# Reshaping a minibinder for a Rhodobacterales pili assembly chaperone

An arginine stands out on one strand of this target, its long, positively charged side chain following a greasy run of leucine, leucine and valine. It belongs to a pili assembly chaperone N-terminal domain-containing protein from Rhodobacterales, paired here with a 75-residue minibinder.

Target sequence: MITFPKLSLLRALALALPLLAMAPNAQAGSVSVSPTRLDGIHSNQTMLTVKAGGRDASLVQLRIVKWKKGTDPNRYSATRNVVVSPPMAKLGPRQELTVRIIRTSKKKPRGQECYRVLIDRLPGPKQRGQTVKLLVRQSVPLCFS

Starting binder: MVKISVDKDKKIIKIYLKDDDGESYTIELSISEYNGDEALHIAVYDDDGDLIIEFWFLMDDKSMKKIKKLFKKIL

Backbone model:
């Protein structure tokens, strides 16, 4: 149990907060995903929309990983049971991409069959002279039932 | 409400945020790697403990050295 009044912690936090603010606004948080949860999917297919923000092109990479619902979202394994198309795209400013997510198994899910969709925004190839490079990953739970 | 804690074993600074509407988030700051390069890592979790978004800030060696020094003071 840590109380707030320790002065050295406050000074360290105060120095860290300006570092977060120094990230370029046009590049930070410039990818949005809809929906943020894909629960209760009764079909073998669903869709996910990725929208690039900011003023620069974004390289977006998508992966599907197997995940047990309710467990650590960072503990997952590779899978071929679900694929995403396209798995990668370059998006212009404010461009939307709707990807198809397809479950390839012919067996009905027993209860909930869960995965995570990992959406990575990579630095664009035209980044120039930047001393800080930002990589962003969003993680969307995906459950078939 | 804002609460800050430290997990010294995992070398993580945790920031708990709870707004007046009951929405809460946990932000975890750490030094980690992306493709073998050291980075400032920030992970954001929702109130169910589910991971929403992660950031890796890759920066030059001088800046990373300063950040590592700050983490050593806290942890």
């Amino acid at each position: 149990m840590i109380t707030f009044p320790k002065l050295s912690l406050l000074r360290a936090l105060a120095l860290a907060l300006p570092l977060l603010a120094m990230a370029p606004n046009a590049q930070a948080g410039s990818v949005s995903v809809s929906p943020t949860r894909l629960d209760g999917i009764h079909s073998n297919q669903t869709m996910l929309t990725v929208k690039a923000g900011g003023r620069d092109a974004s390289l977006v990479q998508l992966r599907i990983v197997k995940w047990k619902k309710g467990t650590d979202p960072n503990r997952y394994s590779a899978t071929r049971n679900v694929v995403v198309s396209p798995p990668m795209a370059k998006l212009g400013p404010r461009q939307e991409l709707t990807v198809r997510i397809i479950r390839t198994s012919k067996k009905k899910p027993r209860g909930q069959e869960c995965y995570r969709v990992l959406i990575d925004r990579l630095p664009g190839p035209k980044q120039r002279g930047q001393t800080v490079k930002l990589l962003v990953r969003q993680s969307v739970p995906l459950c078939f039932s | 409400m804002v609460k800050i804690s430290v997990d010294k074993d995992k070398k993580i600074i945790k920031i708990y945020l709870k707004d007046d509407d009951g929405e809460s988030y946990t932000i975890e700051l750490s030094i980690s790697e992306y493709n073998g390069d050291e980075a400032l890592h920030i992970a954001v979790y929702d109130d169910d403990g589910d991971l929403i978004i992660e950031f890796w800030f890759l920066m030059d060696d001088k800046s990373m050295k300063k950040i590592k020094k700050l983490f050593k003071k806290i942890l």

That arginine is Arg137, and the binder's fifth strand runs alongside it, forming backbone hydrogen bonds with the target from Lys133 to Ser139. All structures here, and all verdicts on whether binding rises, falls or holds, come from computation rather than measurement.

## Trial 1: Ile42→Ser and Ile53→Val

Problem: What happens when two isoleucines, on binder strands 4 and 5, shrink?

Solution: Computed binding holds level, so the starting design stays. Neither side chain at binder position 42 steadily touches the target. Val53 keeps target Gln138 but loses Val136, the pose shifts, and binder Tyr45 leaves target Pro73.

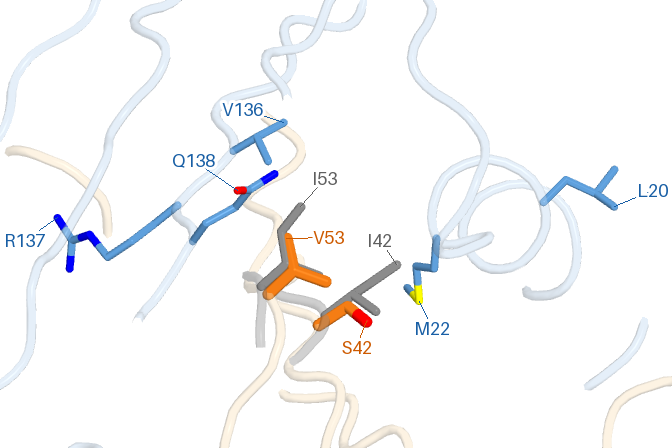
Ile53→Val and Ile42→Ser, with old side chains gray, new ones orange, and target residues including Val136 and Gln138 blue. Here and below, any dashes link polar atoms that lie close in one sampled model; the discussion ignores those that don't recur across predictions.

## Trial 2: Tyr34→Arg and Asp46→Glu

Problem: How does the binder fare with arginine on strand 3 and a longer acid on strand 4?

Solution: The prediction is a tie, and neither substitution is kept. Binder Glu46 and Asp48 gain salt bridges to target Arg37. Arg34 touches target Leu135 as tyrosine did, but sits near the like charge of Arg137, so attraction and repulsion may cancel.

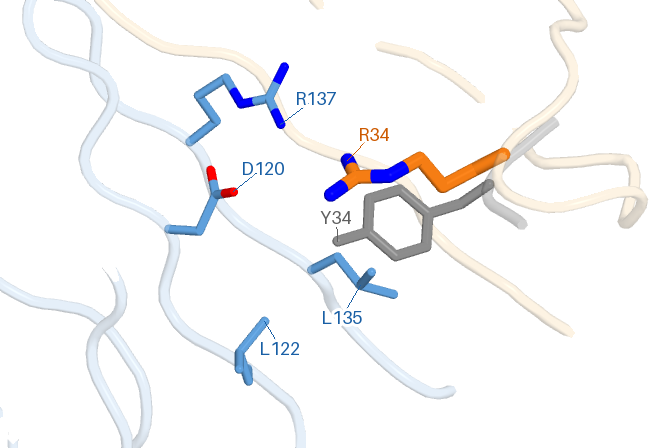
Tyr34→Arg with target Asp120, Leu122, Leu135 and Arg137.

## Trial 3: Trp56→Phe

Problem: What does a smaller aromatic ring do midway along binder strand 5?

Solution: It is expected to enhance affinity, giving a new best design so far. Like tryptophan, Phe56 lies against target Leu135 and Arg137 and bonds to the Leu135 backbone, while binder Leu58 loses its Leu135 contact. The contacts don't explain the gain, though the smaller ring may fit more comfortably.

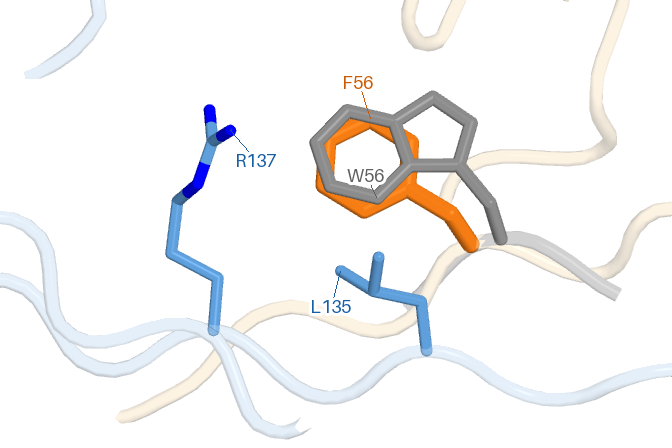
Trp56→Phe beside target Leu135 and Arg137.

## Trial 4: Leu51→Ala

Problem: Does side-chain size matter in the binder loop before strand 5?

Solution: Computed binding goes down, so leucine stays. Leu51 spans target Pro73 and Ser139, whereas alanine reaches only Pro73. A lone methyl group is probably too short to cover this patch.

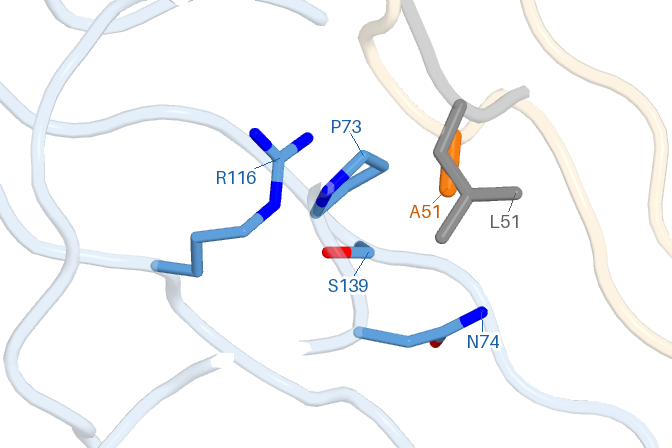
Leu51→Ala with target Pro73, Asn74, Arg116 and Ser139.

## Trial 5: Leu58→Ile

Problem: What comes of moving a side-chain branch at the end of binder strand 5?

Solution: Predicted affinity barely moves, and leucine remains. Both isomers offer only a backbone hydrogen bond to target Lys133. A new contact between binder Ile27 and target Leu20 brings no evident benefit.

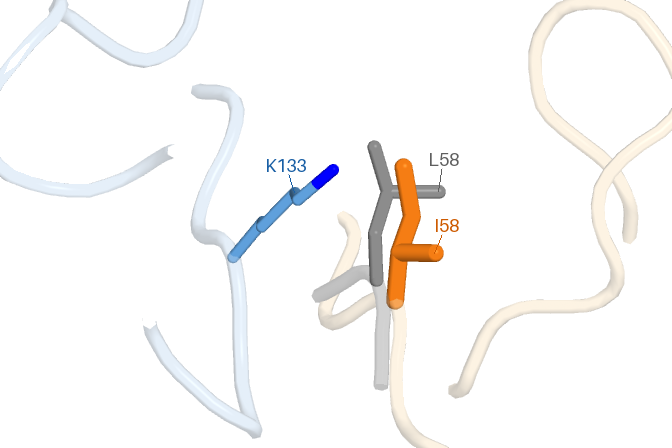
Leu58→Ile next to target Lys133.

## Trial 6: Asp60→Asn

Problem: What if the binder loop after strand 5 loses a negative charge?

Solution: The variant ties by the score and is set aside. Acid and amide alike only graze target Thr131, so the charge seems to have little to act on.

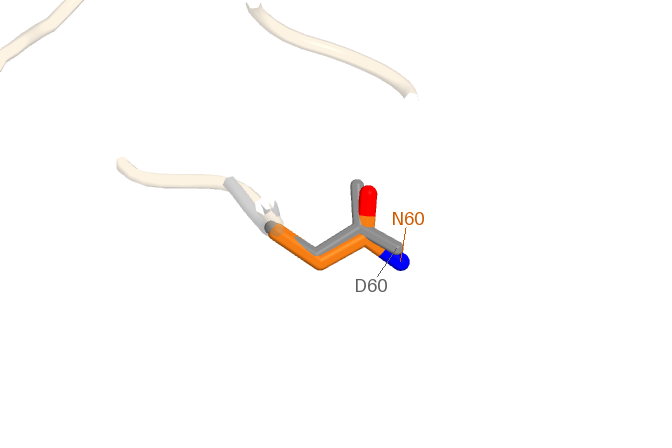
Asp60→Asn, with no target residue close enough to draw.

## Trial 7: Ile74→Phe

Problem: How does an aromatic ring do on the binder's helix?

Solution: Computed binding is essentially unchanged, so isoleucine stays. Ile74 only brushes target Leu9, and phenylalanine finds no lasting partner, leaving little lost or gained.

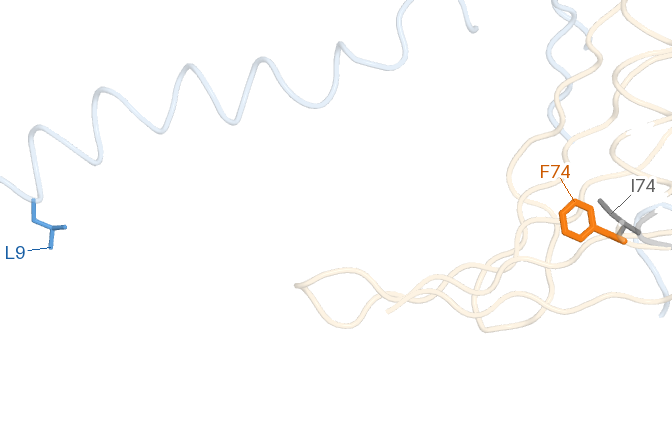
Ile74→Phe near target Leu9.

## Trial 8: Ile4→Gln and Tyr34→Trp

Problem: What follows from a polar residue on binder strand 1 and a larger ring on strand 3?

Solution: The pair draws level in the prediction and is not adopted. Binder position 4 trades a hydrophobic contact with target Leu13 for a glancing one with Leu7. Trp34 preserves tyrosine's hydrogen bond to target Asp120 and its Leu135 contact, while leaning on Leu122 in place of Asp120.

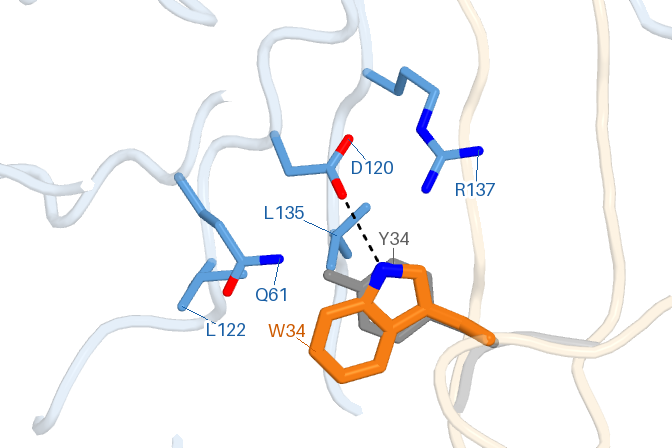
Tyr34→Trp with target Asp120, Leu122, Leu135 and Arg137.

## Trial 9: Phe56→Glu

Problem: How does an acid compare with the ring at the centre of binder strand 5?

Solution: It is expected to reduce affinity sharply, and Phe56 stays. The binder can no longer be placed reliably on the target, so there are no new contacts to read. Glutamate might seem a natural partner for target Arg137, but the ring it replaces also covers Leu135. Putting charge against that nonpolar surface is probably costly.

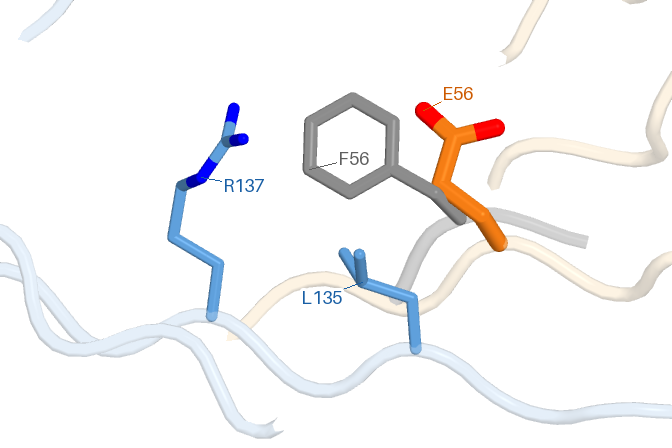
Phe56→Glu with target Leu135 and Arg137.

## Trial 10: Phe55→Val

Problem: Valine generally suits strands, so how does it fare at this spot on binder strand 5?

Solution: It comes out behind in the prediction and is dropped. Phe55 touches both Leu134 and Val136 of the target, while valine reaches only Leu134. Hydrophobic reach appears to count for more here than strand preference.

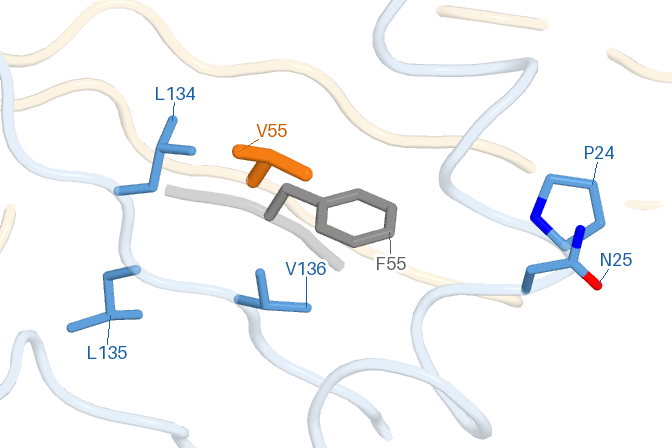
Phe55→Val with target Leu134, Leu135 and Val136.

## Trial 11: Glu54→Tyr and Phe56→Trp

Problem: What does extra aromatic bulk do on one face of binder strand 5?

Solution: The pair is inferior by the score and is discarded. Both positions keep their contacts, and Tyr54 adds a hydrogen bond to target Asn74. However, the pose shifts, and despite some new contacts elsewhere, binder Tyr45 loses target Pro73 and Asn74, and binder Tyr34 its hydrogen bond to target Asp120. Undoing the substitution from trial 3 probably contributes, leaving the effect of Tyr54 uncertain.

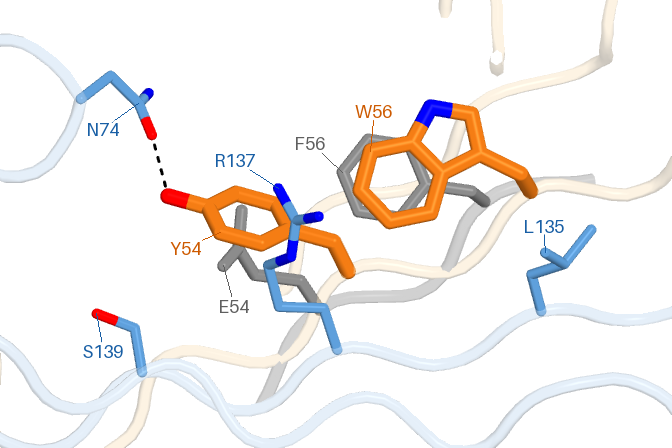
Glu54→Tyr and Phe56→Trp with target Asn74, Leu135, Arg137 and Ser139.

## Trial 12: Phe55→Ile and Phe56→Tyr

Problem: What if neighbouring rings on binder strand 5 become a branched chain and a phenol?

Solution: Computed binding goes down steeply, so both phenylalanines remain. Ile55 merely skims target Leu134 and Leu135 and misses Val136. Tyr56 holds target Leu135 but releases Arg137, and binder Leu51 loses target Ser139. Packing thins on both faces of the strand, though neither substitution can be blamed alone.

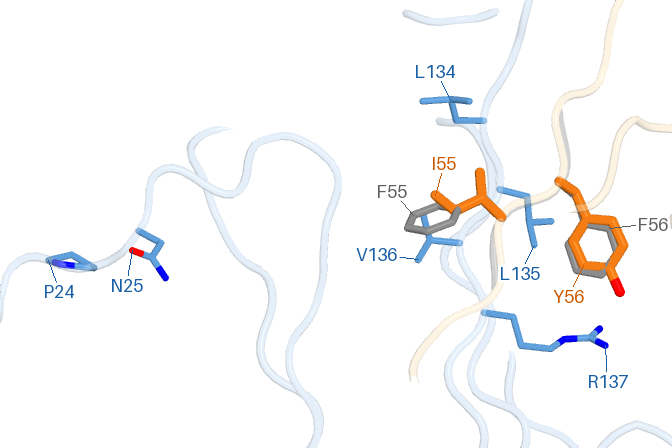
Phe55→Ile and Phe56→Tyr with target Leu134, Leu135, Val136 and Arg137.

## Trial 13: Glu54→Gly and Leu58→Trp

Problem: How does binder strand 5 respond to removing one side chain and enlarging another?

Solution: This variant comes out far behind in the prediction and is dropped. Gly54 retains the backbone bond to target Arg137 but has no side chain to lay against it. Trp58 gains side-chain contact with target Lys133 and Leu135, while binder Phe57 loses target Val132. Glycine may loosen the strand, tryptophan may crowd it, or both.

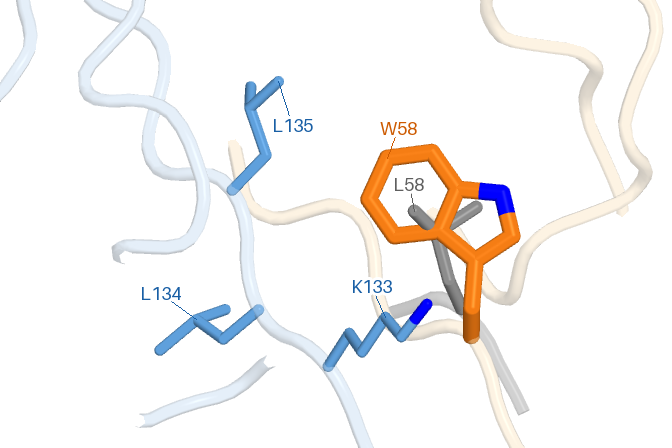
Leu58→Trp with target Lys133, Leu134 and Leu135.

## Trial 14: Ile53→Asn and Ile74→Tyr

Problem: What happens when isoleucines on binder strand 5 and the helix turn more polar?

Solution: The pair is expected to reduce affinity and is not kept. Ile53 rests against target Val136 and Gln138, which asparagine hardly touches. Tyr74 exchanges a faint contact with target Leu9 for a firmer one with Ser8. Weaker strand packing is a plausible cause, but it is not isolated.

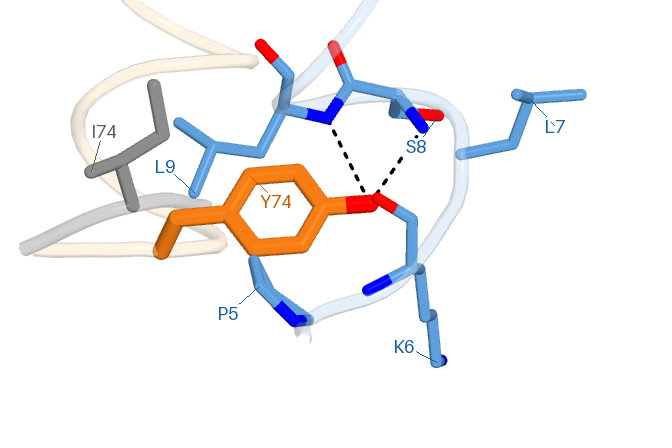
Ile74→Tyr with target Leu7, Ser8 and Leu9.

## Trial 15: Ile74→Val

Problem: Does trimming one carbon from this binder helix residue matter?

Solution: Predicted affinity stays about the same, and isoleucine is retained. Valine settles against target Ser8 and Leu9, where isoleucine only skims Leu9, suggesting that closer contact here is worth little.

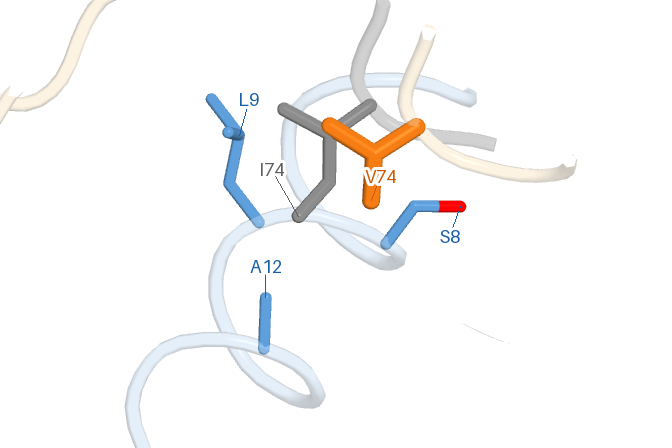
Ile74→Val with target Ser8, Leu9 and Ala12.

## Trial 16: Phe56→Ile

Problem: How does a branched hydrophobic residue do at the centre of binder strand 5?

Solution: It matches the best design so far by the score, so Phe56 stays. Isoleucine keeps the backbone bond and packing with target Leu135, but both it and binder Glu54 lose side-chain contact with target Arg137. Gains elsewhere may compensate, including a backbone bond from binder Asp60 to target Thr131.

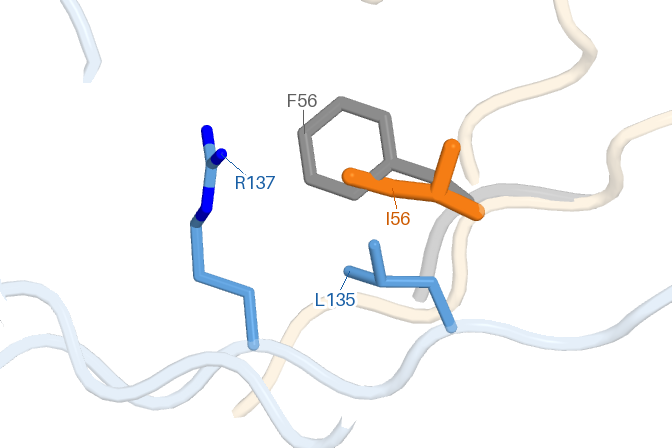
Phe56→Ile beside target Leu135 and Arg137.

## Trial 17: Leu58→Phe

Problem: What does a phenyl ring do at the end of binder strand 5?

Solution: Computed binding goes up, and Phe58 joins Phe56 in the best design so far. Leucine offers just the backbone bond to target Lys133. Phenylalanine keeps it and also lies against Lys133 and Leu135, probably burying the lysine's hydrocarbon stem along with the leucine. Tryptophan reaches the same residues in trial 13, where the accompanying glycine obscures its effect.

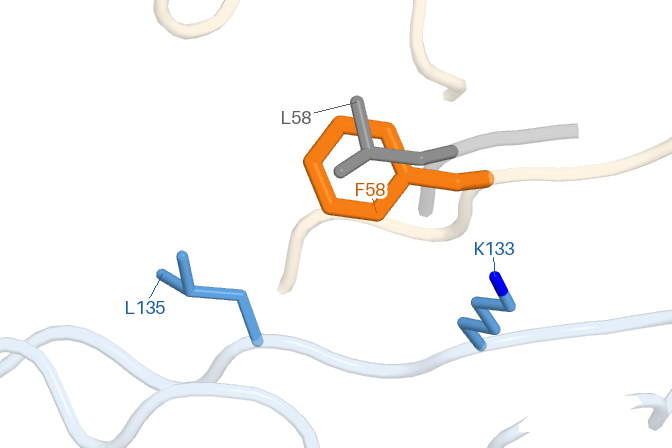
Leu58→Phe with target Lys133 and Leu135.

## Trial 18: Tyr34→Glu and Leu51→Ile

Problem: What results from an acid on binder strand 3 and a leucine isomer in the loop before strand 5?

Solution: The pair comes out ahead in the prediction, and both are carried forward. Glu34 gives up tyrosine's contacts with target Asp120 and Leu135 for a salt bridge to Arg137, while Ile51 still spans target Pro73 and Ser139. Binder Glu54 gains a hydrogen bond to target Asn74, and binder Phe57 loses target Leu19. Charge pairing is an appealing explanation, but neither substitution is tested alone.

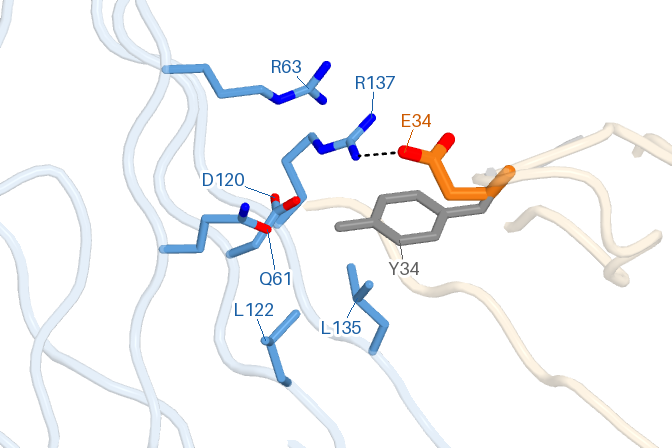
Tyr34→Glu with target Arg63, Asp120, Leu135 and Arg137.

## Trial 19: Lys73→Glu

Problem: What does reversing a charge on the binder's helix do?

Solution: Computed binding holds steady, so lysine remains. Glutamate removes the like-charge encounter between Lys73 and target Arg11 but finds no stable partner, and binder Ile74 slips off target Ser8.

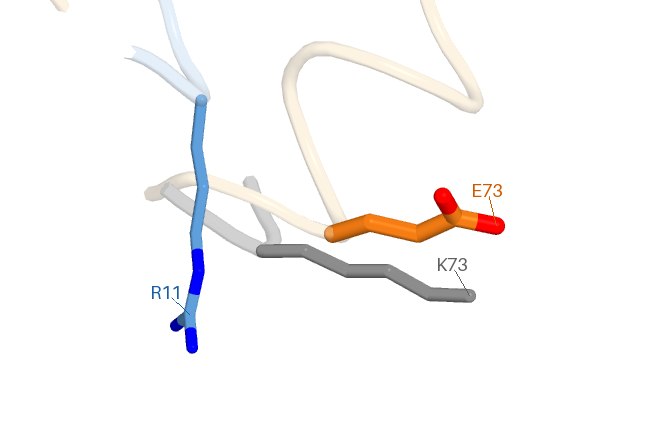
Lys73→Glu near target Arg11.

## The resulting design

The overall best is the design from trial 18, far superior to the start by the score and with a confidently predicted interface. It carries Tyr34→Glu, Leu51→Ile, Trp56→Phe and Leu58→Phe.

Final binder: MVKISVDKDKKIIKIYLKDDDGESYTIELSISEENGDEALHIAVYDDDGDIIIEFFFFMDDKSMKKIKKLFKKIL

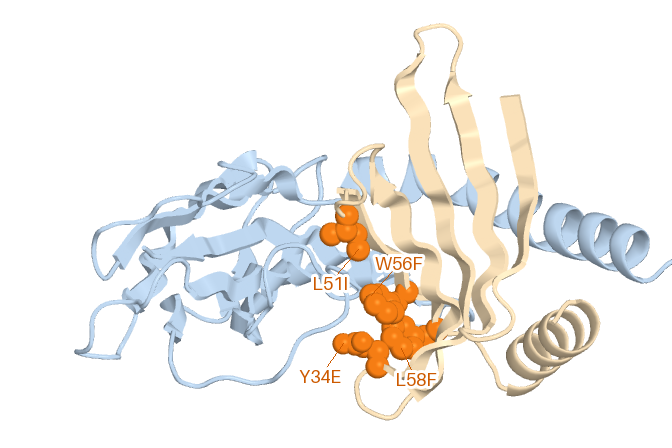
The final complex, with the target pale blue, the binder pale orange and the substituted side chains as orange spheres.

## What this target wants

The predictions favor a binder strand that pairs with the target backbone at Lys133, Leu135 and Arg137 and carries hydrophobic side chains on both faces. On one face, binder Ile53, Phe55 and Phe57 cover target Val132, Leu134 and Val136. On the other, binder Phe56 and Phe58 cover target Lys133, Leu135 and Arg137. At position 56, phenylalanine is preferred to tryptophan, and isoleucine does about as well as phenylalanine.

Around this core, the favored design has leucine-sized bulk at binder position 51 and two glutamates, Glu34 and Glu54, beside target Arg137, although the evidence for both acids comes from paired substitutions. Single substitutions at binder positions 60, 73 and 74 make little computed difference.

Above all, the predictions argue against an acid at binder position 56. They also disfavor smaller side chains at 51 and 55 and, less certainly, asparagine at 53 or glycine at 54.